# Reading a nanobody interface on a TusA family protein

The target today is a sulfurtransferase TusA family protein, and the binder is a nanobody.

Target sequence: MGEAGEGHGITHRLDVLGFNCPVPVAKTREALEELANGNVLEVLADDPETLQDMPLLIGRGPHALLEVNKEEGEIRFVIEVKA

Starting binder sequence: QVQLQESGGGLVQPGGSLRLSCTASESIDSFILMGWYRQISGKERELVARIRIRLDTIDYSDSVKGRFTITRDNTKNTVYLQMNSLKRGDTAVYYCNARVSYGIFYENIWGQGTQVTVSS

Predicted complex (target, then binder):
Amino acid sequence: MGEAGEGHGITHRLDVLGFNCPVPVAKTREALEELANGNVLEVLADDPETLQDMPLLIGRGPHALLEVNKEEGEIRFVIEVKA
Amino acid sequence: QVQLQESGGGLVQPGGSLRLSCTASESIDSFILMGWYRQISGKERELVARIRIRLDTIDYSDSVKGRFTITRDNTKNTVYLQMNSLKRGDTAVYYCNARVSYGIFYENIWGQGTQVTVSS
Repeated sequence: MGEAGEGHGITHRLDVLGFNCPVPVAKTREALEELANGNVLEVLADDPETLQDMPLLIGRGPHALLEVNKEEGEIRFVIEVKA
Repeated sequence: QVQLQESGGGLVQPGGSLRLSCTASESIDSFILMGWYRQISGKERELVARIRIRLDTIDYSDSVKGRFTITRDNTKNTVYLQMNSLKRGDTAVYYCNARVSYGIFYENIWGQGTQVTVSS
């Protein structure tokens, strides 16, 4: 399962551990702009405000938030790029 | 492509010790992190210990705190896992993992695994 044990087919991975608001959301926005339709981005964060801010970012745009998981102090977001 | 080579697994009695090594095929100075996961037969792979290379911060799973120690030697591109006070429940395949940057993204790189068996 390689910890990528997602049924979503992760194509790109972004690590924003250690960053606080607004950096995780800003970096995620920048990453999504580099990706193509059908790419699947995994984002790892540890700022608890991302649990609120990330869904708000994604909900305002065309991309789909496929998964939000928290385990062992990390928060994992899986986002499908729709461009 | 970065490659990881583990060594040091084997058979040990309960209460015993082992030291695992993981050597990267290139400098680890720029890696985001290196660490160890394990897969107990019939279960999903789980974190054991990891170190953020540049920040020198360490995370341990609760099940190994106080018994296992992760260390590194950047001059040898190697991370070590010292496992003390081993228990039968520590029997697993241990995998080295590295998070390696490319651009703004990263890749997970995995070793082949090394078996640790705790049995009398």

Everything said here about binding comes from computed structures and computed outcomes; none of it has been measured at the bench.

## The CDR3 tip and its neighbors

Our first mutant carries four mutations in the binder: p.Ile32Leu in CDR1, p.Arg50Val in CDR2, and p.Phe105Leu and p.Asn108Gly in CDR3. Binder residues are numbered straight along the chain, not by an antibody scheme. The predicted binding call against the target is a loss, measured against the best design so far, which is still the starting design. In that design, Phe105 lies against the target's His12, Arg13, Ala31, Leu35 and Leu41, and Arg50 forms a salt bridge with the target's Glu74. Ile32 and Asn108 make only slight contact, with Asp15 and Arg13. The model finds no reliable placement for the mutant, so we have no new contacts to read. Valine has no charge to offer Glu74, and leucine has no aromatic ring, so either swap may contribute; four mutations together don't let us say which. The starting design stays in place.

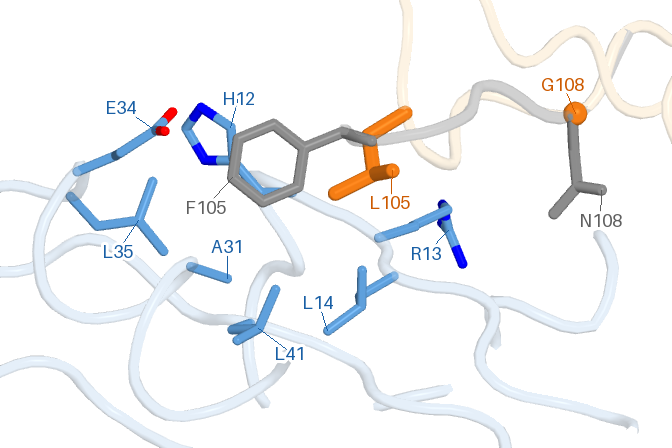
Close-up of p.Phe105Leu and p.Asn108Gly, with the old side chains in gray, the new ones in orange and target residues, including His12, Arg13, Ala31, Leu35 and Leu41, in blue. Here and below, any dashes link polar atoms that lie close in one sampled model; only those that persist from model to model count as bonds in the text.

The second mutant combines p.Ile32Leu, p.Arg52Tyr, p.Phe105Tyr and p.Tyr106His. In this model, the set appears to leave the binder worse at binding the target than the starting design. Arg52, in CDR2, begins with a salt bridge to the target's Asp15 and also touches Leu17. Tyr106, in CDR3, sits beside Arg13, Leu14 and Asp15, shares a backbone-to-backbone hydrogen bond with Arg13, and has another hydrogen bond to Glu42. Once again the mutant's placement is too uncertain to say what replaces these contacts. One likely cost is the charge at position 52: tyrosine is neutral and cannot keep a salt bridge with Asp15. The other three mutations could matter too, and none of the four goes forward.

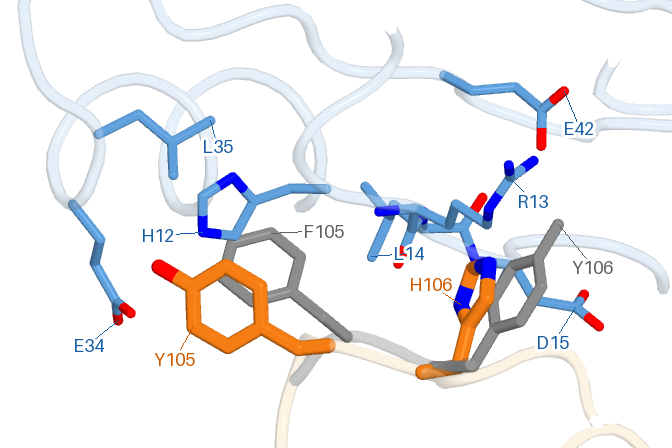
Close-up of p.Tyr106His and p.Phe105Tyr, laid onto the earlier design's pose, with target residues including Arg13, Asp15, Leu35 and Glu42.

## The far side of CDR2

Now a single mutation, p.Asp56Asn, in CDR2. This variant behaves, by prediction, as a binder equivalent to the best design so far. Asp56 has no steady contact with the target, and neither does the asparagine that replaces it. The mutation removes a negative charge while keeping a side chain of similar size. With no target residue nearby to notice the change, a flat result is what we might expect. The starting design remains our reference, with Asp56 in place.

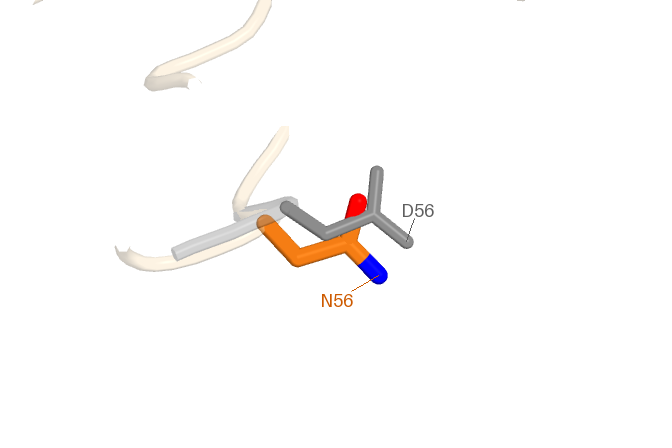
Close-up of p.Asp56Asn, with no target residue close enough to be drawn.

## CDR3 against the target's strands and helices

Back to the contact surface, with p.Arg50Lys, p.Ile104Phe, p.Phe105Thr and p.Tyr106Leu in one mutant. The predicted verdict is destabilizing for binding, relative to the starting design. Lysine keeps the positive charge that Arg50 directs at Glu74, so the charge is not an obvious culprit. The three CDR3 mutations alter more. Ile104 rests on the target's Ala31, next to the broad nonpolar contact made by Phe105, while Tyr106 covers Arg13, Leu14 and Asp15. Threonine is smaller and more polar than phenylalanine, which probably suits that nonpolar contact poorly. Still, the mutant has no dependable pose, and the blame cannot be divided. All four mutations are set aside.

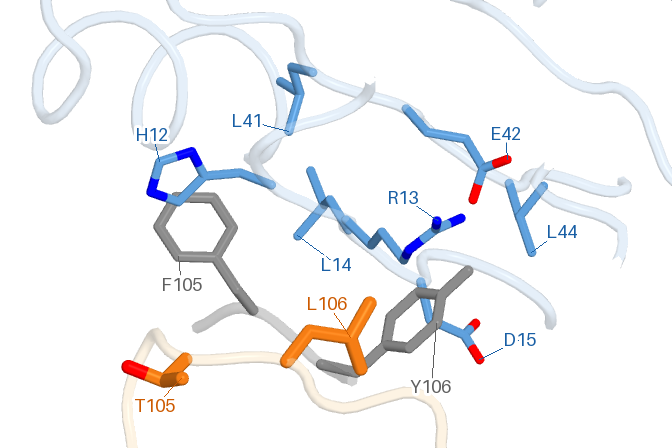
Close-up of p.Tyr106Leu and p.Phe105Thr, laid onto the earlier design's pose, with target residues including His12, Arg13, Asp15, Leu41 and Glu42.

The next mutant leaves Phe105 alone and changes its surroundings: p.Tyr102Ser, p.Ile104Val, p.Tyr106His and p.Asn108Met. The predicted binding call is a loss against the starting design. Tyr102 has no steady target contact to lose, and Asn108 has only a light touch on Arg13. Ile104 and Tyr106 have more at stake, with Ala31 under the first and the Arg13 to Asp15 stretch, plus Glu42, around the second. Valine is a little smaller than isoleucine, and histidine is smaller than tyrosine, so reduced coverage is a reasonable guess. The model doesn't settle on a pose that would let us check it. We continue from the starting design.

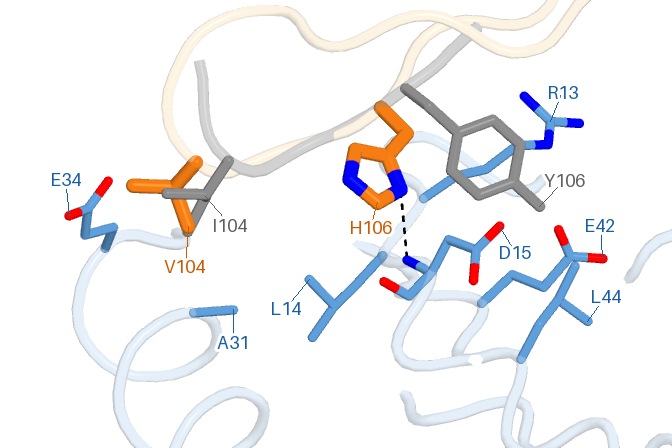
Close-up of p.Tyr106His and p.Ile104Val, with target residues including Arg13, Leu14, Asp15, Ala31 and Glu42.

Here is a mutant spread over all three loops: p.Ile32Arg, p.Ile58Leu, p.Tyr102Asp and p.Phe105Gly. In this model, it appears to leave the binder worse at binding the target than the starting design. Ile58 and Tyr102 begin without steady target contacts, and Ile32 only grazes Asp15. Phe105 is the residue with a large contact area, and glycine has no side chain with which to replace it. That absence is the simplest suspect, though the mutations at the other positions arrive at the same time and the pose is unclear. None is kept.

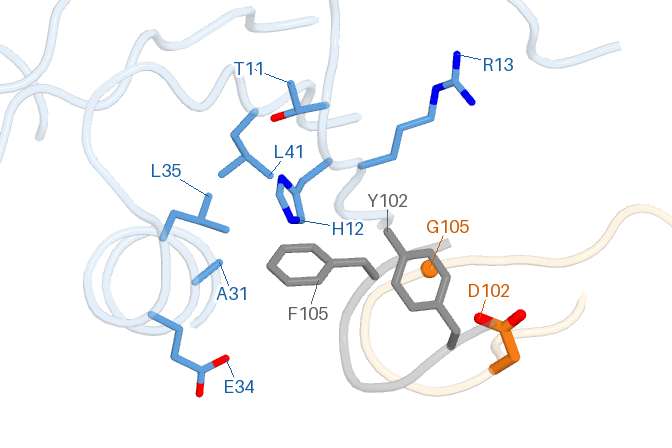
Close-up of p.Phe105Gly and p.Tyr102Asp, with target residues including His12, Arg13, Ala31, Leu35 and Leu41.

A smaller set follows, p.Arg99Tyr with p.Tyr106Asn, both in CDR3. By prediction, this variant behaves as a compromised binder next to the starting design. Arg99 forms a salt bridge with the target's Asp15, the same acidic residue that Arg52 reaches from CDR2. Tyrosine brings no positive charge, so that salt bridge cannot survive the swap. Asparagine at 106 is also much smaller than tyrosine and lacks its ring. Either change could account for the loss, and with no firm pose the pair cannot be separated. Both are dropped.

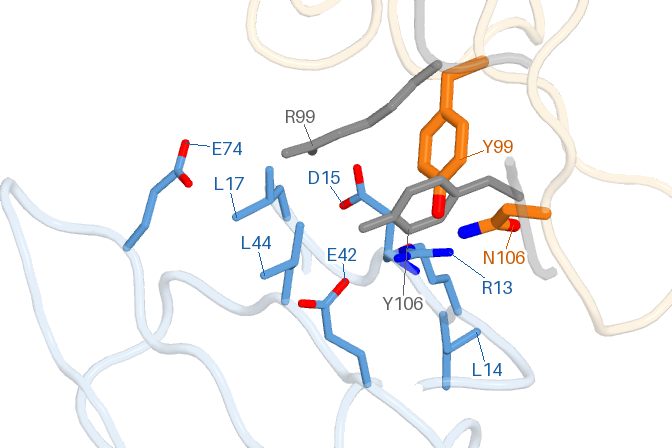
Close-up of p.Tyr106Asn and p.Arg99Tyr, with target residues including Arg13, Leu14, Asp15 and Glu42.

## Loop positions behind the contacts

We turn to p.Leu55Gly in CDR2 and p.Ser101Pro in CDR3. The predicted verdict for the pair is stabilizing for binding, compared with the starting design. Neither position has a steady target contact before or after, so the contacts don't explain the gain. Glycine generally loosens a backbone and proline stiffens one, so an effect on loop shape is possible, but nothing here demonstrates it. Nor can we say which mutation helps. Both are carried forward, and this mutant becomes the best design so far.

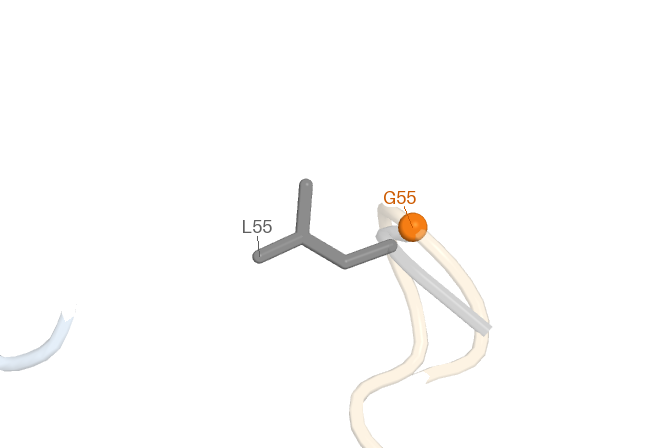
Close-up of p.Leu55Gly, with no target residue close enough to be drawn.

On that new background we try p.Met34Ile, in CDR1. The predicted binding call is no change. Met34 has no steady contact with the target, and Ile34 gains none. Both side chains are nonpolar and of broadly similar size, which fits a quiet result. Methionine stays for now, and the best design so far is still the one with Gly55 and Pro101.

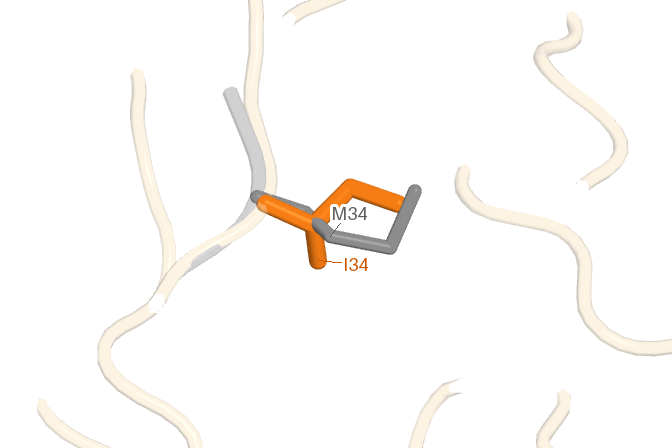
Close-up of p.Met34Ile, with no target residue close enough to be drawn.

Next come four mutations together: p.Arg50Ser and p.Asp56Asn in CDR2, with p.Tyr102Glu and p.Glu107Thr in CDR3. In this model, they appear to leave the binder better at binding the target than the best design so far. What makes this curious is Arg50, whose salt bridge with Glu74 disappears, since serine carries no charge. The other three positions have no steady target contact before or after. The listed contacts therefore show a loss and no compensating gain, and they don't explain the improvement. What we can infer is that the Glu74 salt bridge is dispensable in this combination. All four mutations are carried forward, joining Gly55 and Pro101.

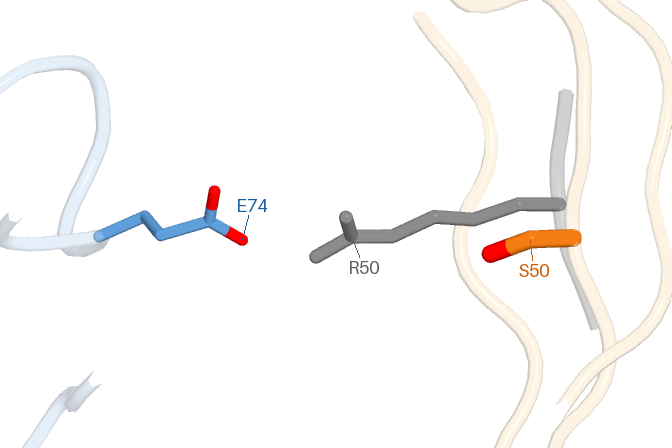
Close-up of p.Arg50Ser, with the target's Glu74 drawn.

## Asp15, the nonpolar patch and the Arg13 strand

Now a single mutation, p.Arg99Asn. This variant behaves, by prediction, as a badly compromised binder, far below the best design so far. Arg99 still has its salt bridge with Asp15 before the change. Asparagine is polar but neutral, and shorter, so the likely reason is the lost positive charge opposite an acidic residue. The earlier tyrosine swap here lost that charge as well. No confident pose shows us what asparagine does instead. Arg99 stays.

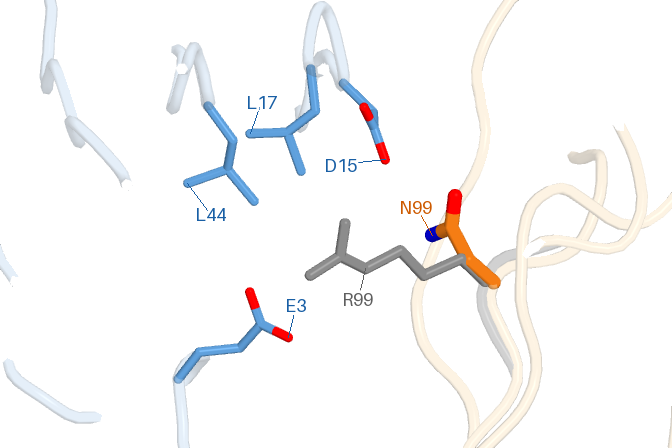
Close-up of p.Arg99Asn, laid onto the earlier design's pose, with target residues including Glu3, Asp15 and Leu17.

Another single mutation, p.Phe105Tyr, tests a very small chemical difference. The predicted verdict is strongly destabilizing for binding against the best design so far. Phe105 is still set against His12, Arg13, Ala31, Leu35 and Leu41. Tyrosine keeps the aromatic ring and adds a polar hydroxyl group, so the probable problem is placing that group in a largely nonpolar contact. The model offers no trustworthy pose to confirm it. Phenylalanine is retained.

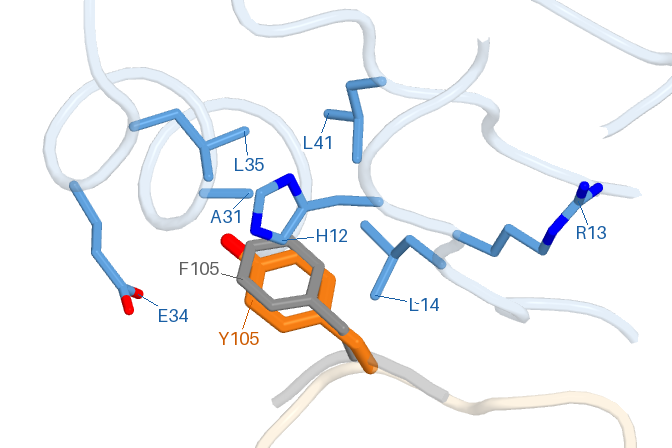
Close-up of p.Phe105Tyr, with target residues including His12, Arg13, Ala31, Leu35 and Leu41.

One position along, we have p.Tyr106Arg. The predicted binding call is a heavy loss relative to the best design so far. In that design Tyr106 keeps its backbone hydrogen bond with Arg13 and its contacts with Arg13, Leu14 and Asp15, although the earlier hydrogen bond to Glu42 no longer appears. Arginine replaces a neutral aromatic ring with a positive charge, right beside the target's own Arg13. Repulsion between like charges may contribute, but the mutant's pose is too uncertain to show it. Tyr106 remains.

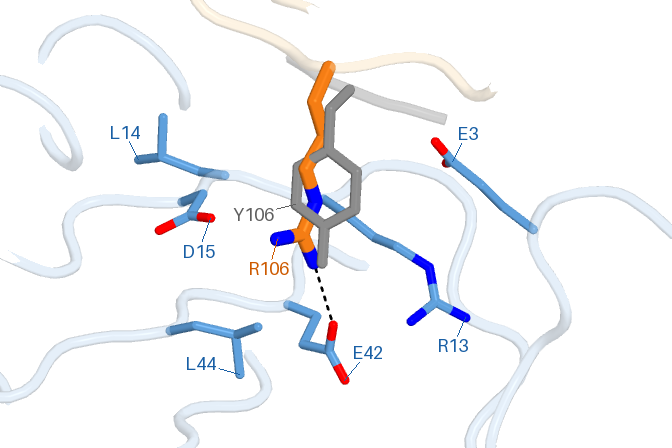
Close-up of p.Tyr106Arg, with target residues including Arg13, Leu14, Asp15 and Glu42.

## CDR1, the CDR2 rim and the CDR3 tip

We return to p.Met34Ile, this time on the background that includes Ser50, Asn56, Glu102 and Thr107. In this model, the mutation appears to leave the binder better at binding the target than the best design so far. Position 34 still has no steady target contact of its own, but contacts shift elsewhere. The binder's Arg54 now rests on the target's Phe19, Phe105 also reaches Glu34, and Ile104 trades Glu34 for Glu30. An indirect effect is plausible, yet the same mutation does nothing noticeable on the earlier background, so its benefit may depend on context. Ile34 is carried forward.

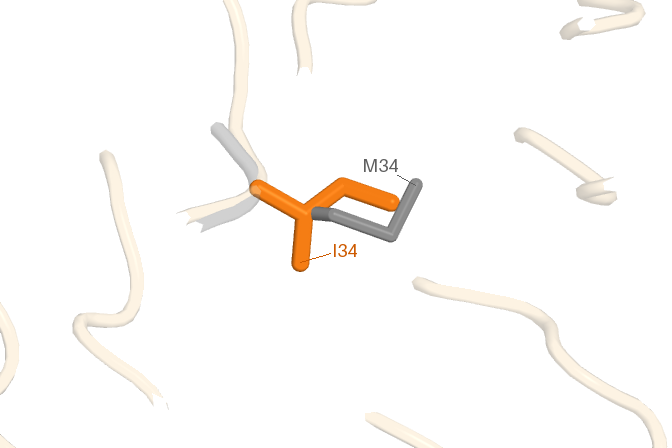
Close-up of p.Met34Ile on the later background, with no target residue close enough to be drawn.

The next mutant pairs p.Arg54Thr in CDR2 with p.Phe105Thr in CDR3. By prediction, it behaves as a severely compromised binder beside the best design so far. Here the new contacts can be read. Thr54 no longer touches Phe19, and Thr105 keeps only Arg13 from a set that included His12, Ala31, Glu34, Leu35 and Leu41. Threonine is probably too small to cover what phenylalanine covers. The wider contact loss is at 105, but the pair doesn't isolate either mutation. Neither is kept.

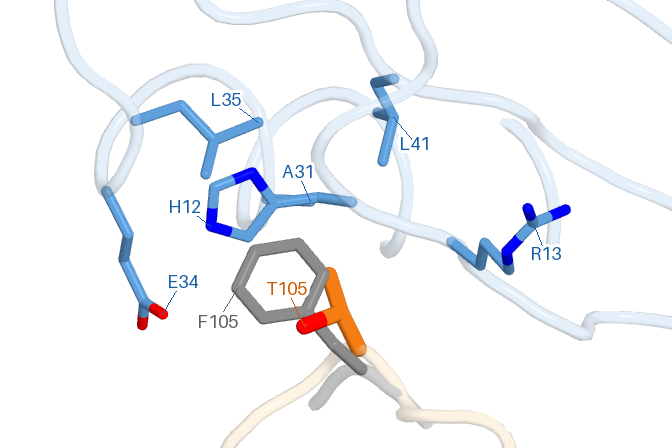
Close-up of p.Phe105Thr, with target residues including His12, Arg13, Ala31, Leu35 and Leu41.

Then a run of CDR3 mutations: p.Phe105Ile, p.Tyr106Phe, p.Thr107Ser and p.Asn108Ser. The predicted verdict is strongly destabilizing for binding against the best design so far. Thr107 has no steady target contact, and Asn108 only brushes Glu3 and Arg13. Isoleucine stays nonpolar but gives up the ring at 105, while phenylalanine keeps the ring at 106 but drops the hydroxyl. The missing ring at 105 is a fair suspect, not a proven one, because the four changes come together without a clear pose. All four are rejected.

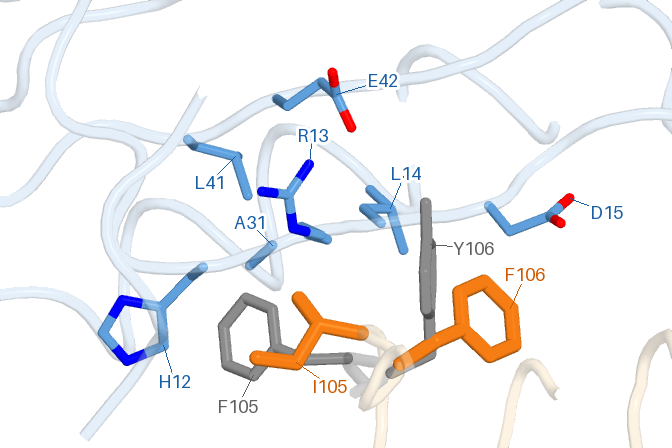
Close-up of p.Phe105Ile and p.Tyr106Phe, laid onto the earlier design's pose, with target residues including His12, Arg13, Asp15, Ala31 and Leu41.

## The assembled interface

The overall best is therefore the design carrying p.Met34Ile, p.Arg50Ser, p.Leu55Gly, p.Asp56Asn, p.Ser101Pro, p.Tyr102Glu and p.Glu107Thr. It is predicted to bind far better than the starting design, and its modelled interface is confident.

Final binder sequence: QVQLQESGGGLVQPGGSLRLSCTASESIDSFILIGWYRQISGKERELVASIRIRGNTIDYSDSVKGRFTITRDNTKNTVYLQMNSLKRGDTAVYYCNARVPEGIFYTNIWGQGTQVTVSS

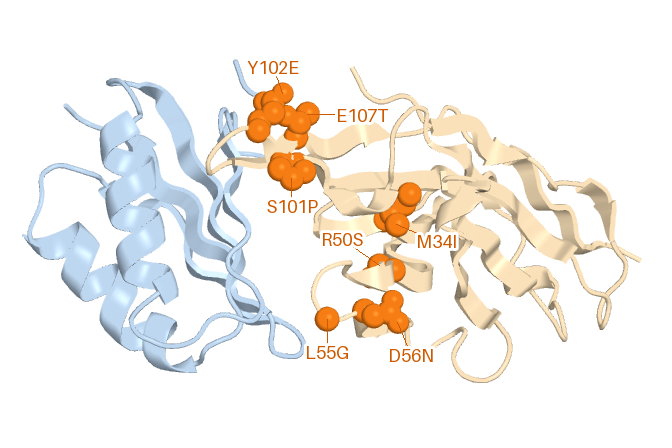
The whole final complex, with the target in pale blue, the binder in pale orange and the side chains that differ from the start as orange spheres.

## What this target wants from a binder

The predictions favor keeping phenylalanine at 105, against His12, Arg13, Ala31, Glu34, Leu35 and Leu41. Every mutant that changes it loses, and tyrosine does so on its own. A large, aromatic, nonpolar side chain seems to be what the site calls for; smaller or more polar replacements are best avoided.

They also favor positive charge facing the target's Asp15. Arg99 has the clearest support, because asparagine alone is predicted to be very costly. Arg52 makes the same kind of salt bridge, but its one replacement comes in a crowded mutant, so its importance is less certain.

Tyrosine is the favored residue at 106, beside Arg13, Leu14 and Asp15. Arginine there is costly by itself; histidine, leucine, asparagine and phenylalanine appear only in losing combinations. Nearby, Ile104 adds nonpolar contact with Lys27, Glu30 and Ala31, and Arg54 rests on Phe19, though neither is tested alone.

The Glu74 salt bridge looks optional, since the best design does without it. Finally, all seven retained mutations sit where the final model shows no steady target contact. The predictions favor leaving the contact residues alone and exploring the positions around them, while accepting that the contacts don't tell us why those changes help.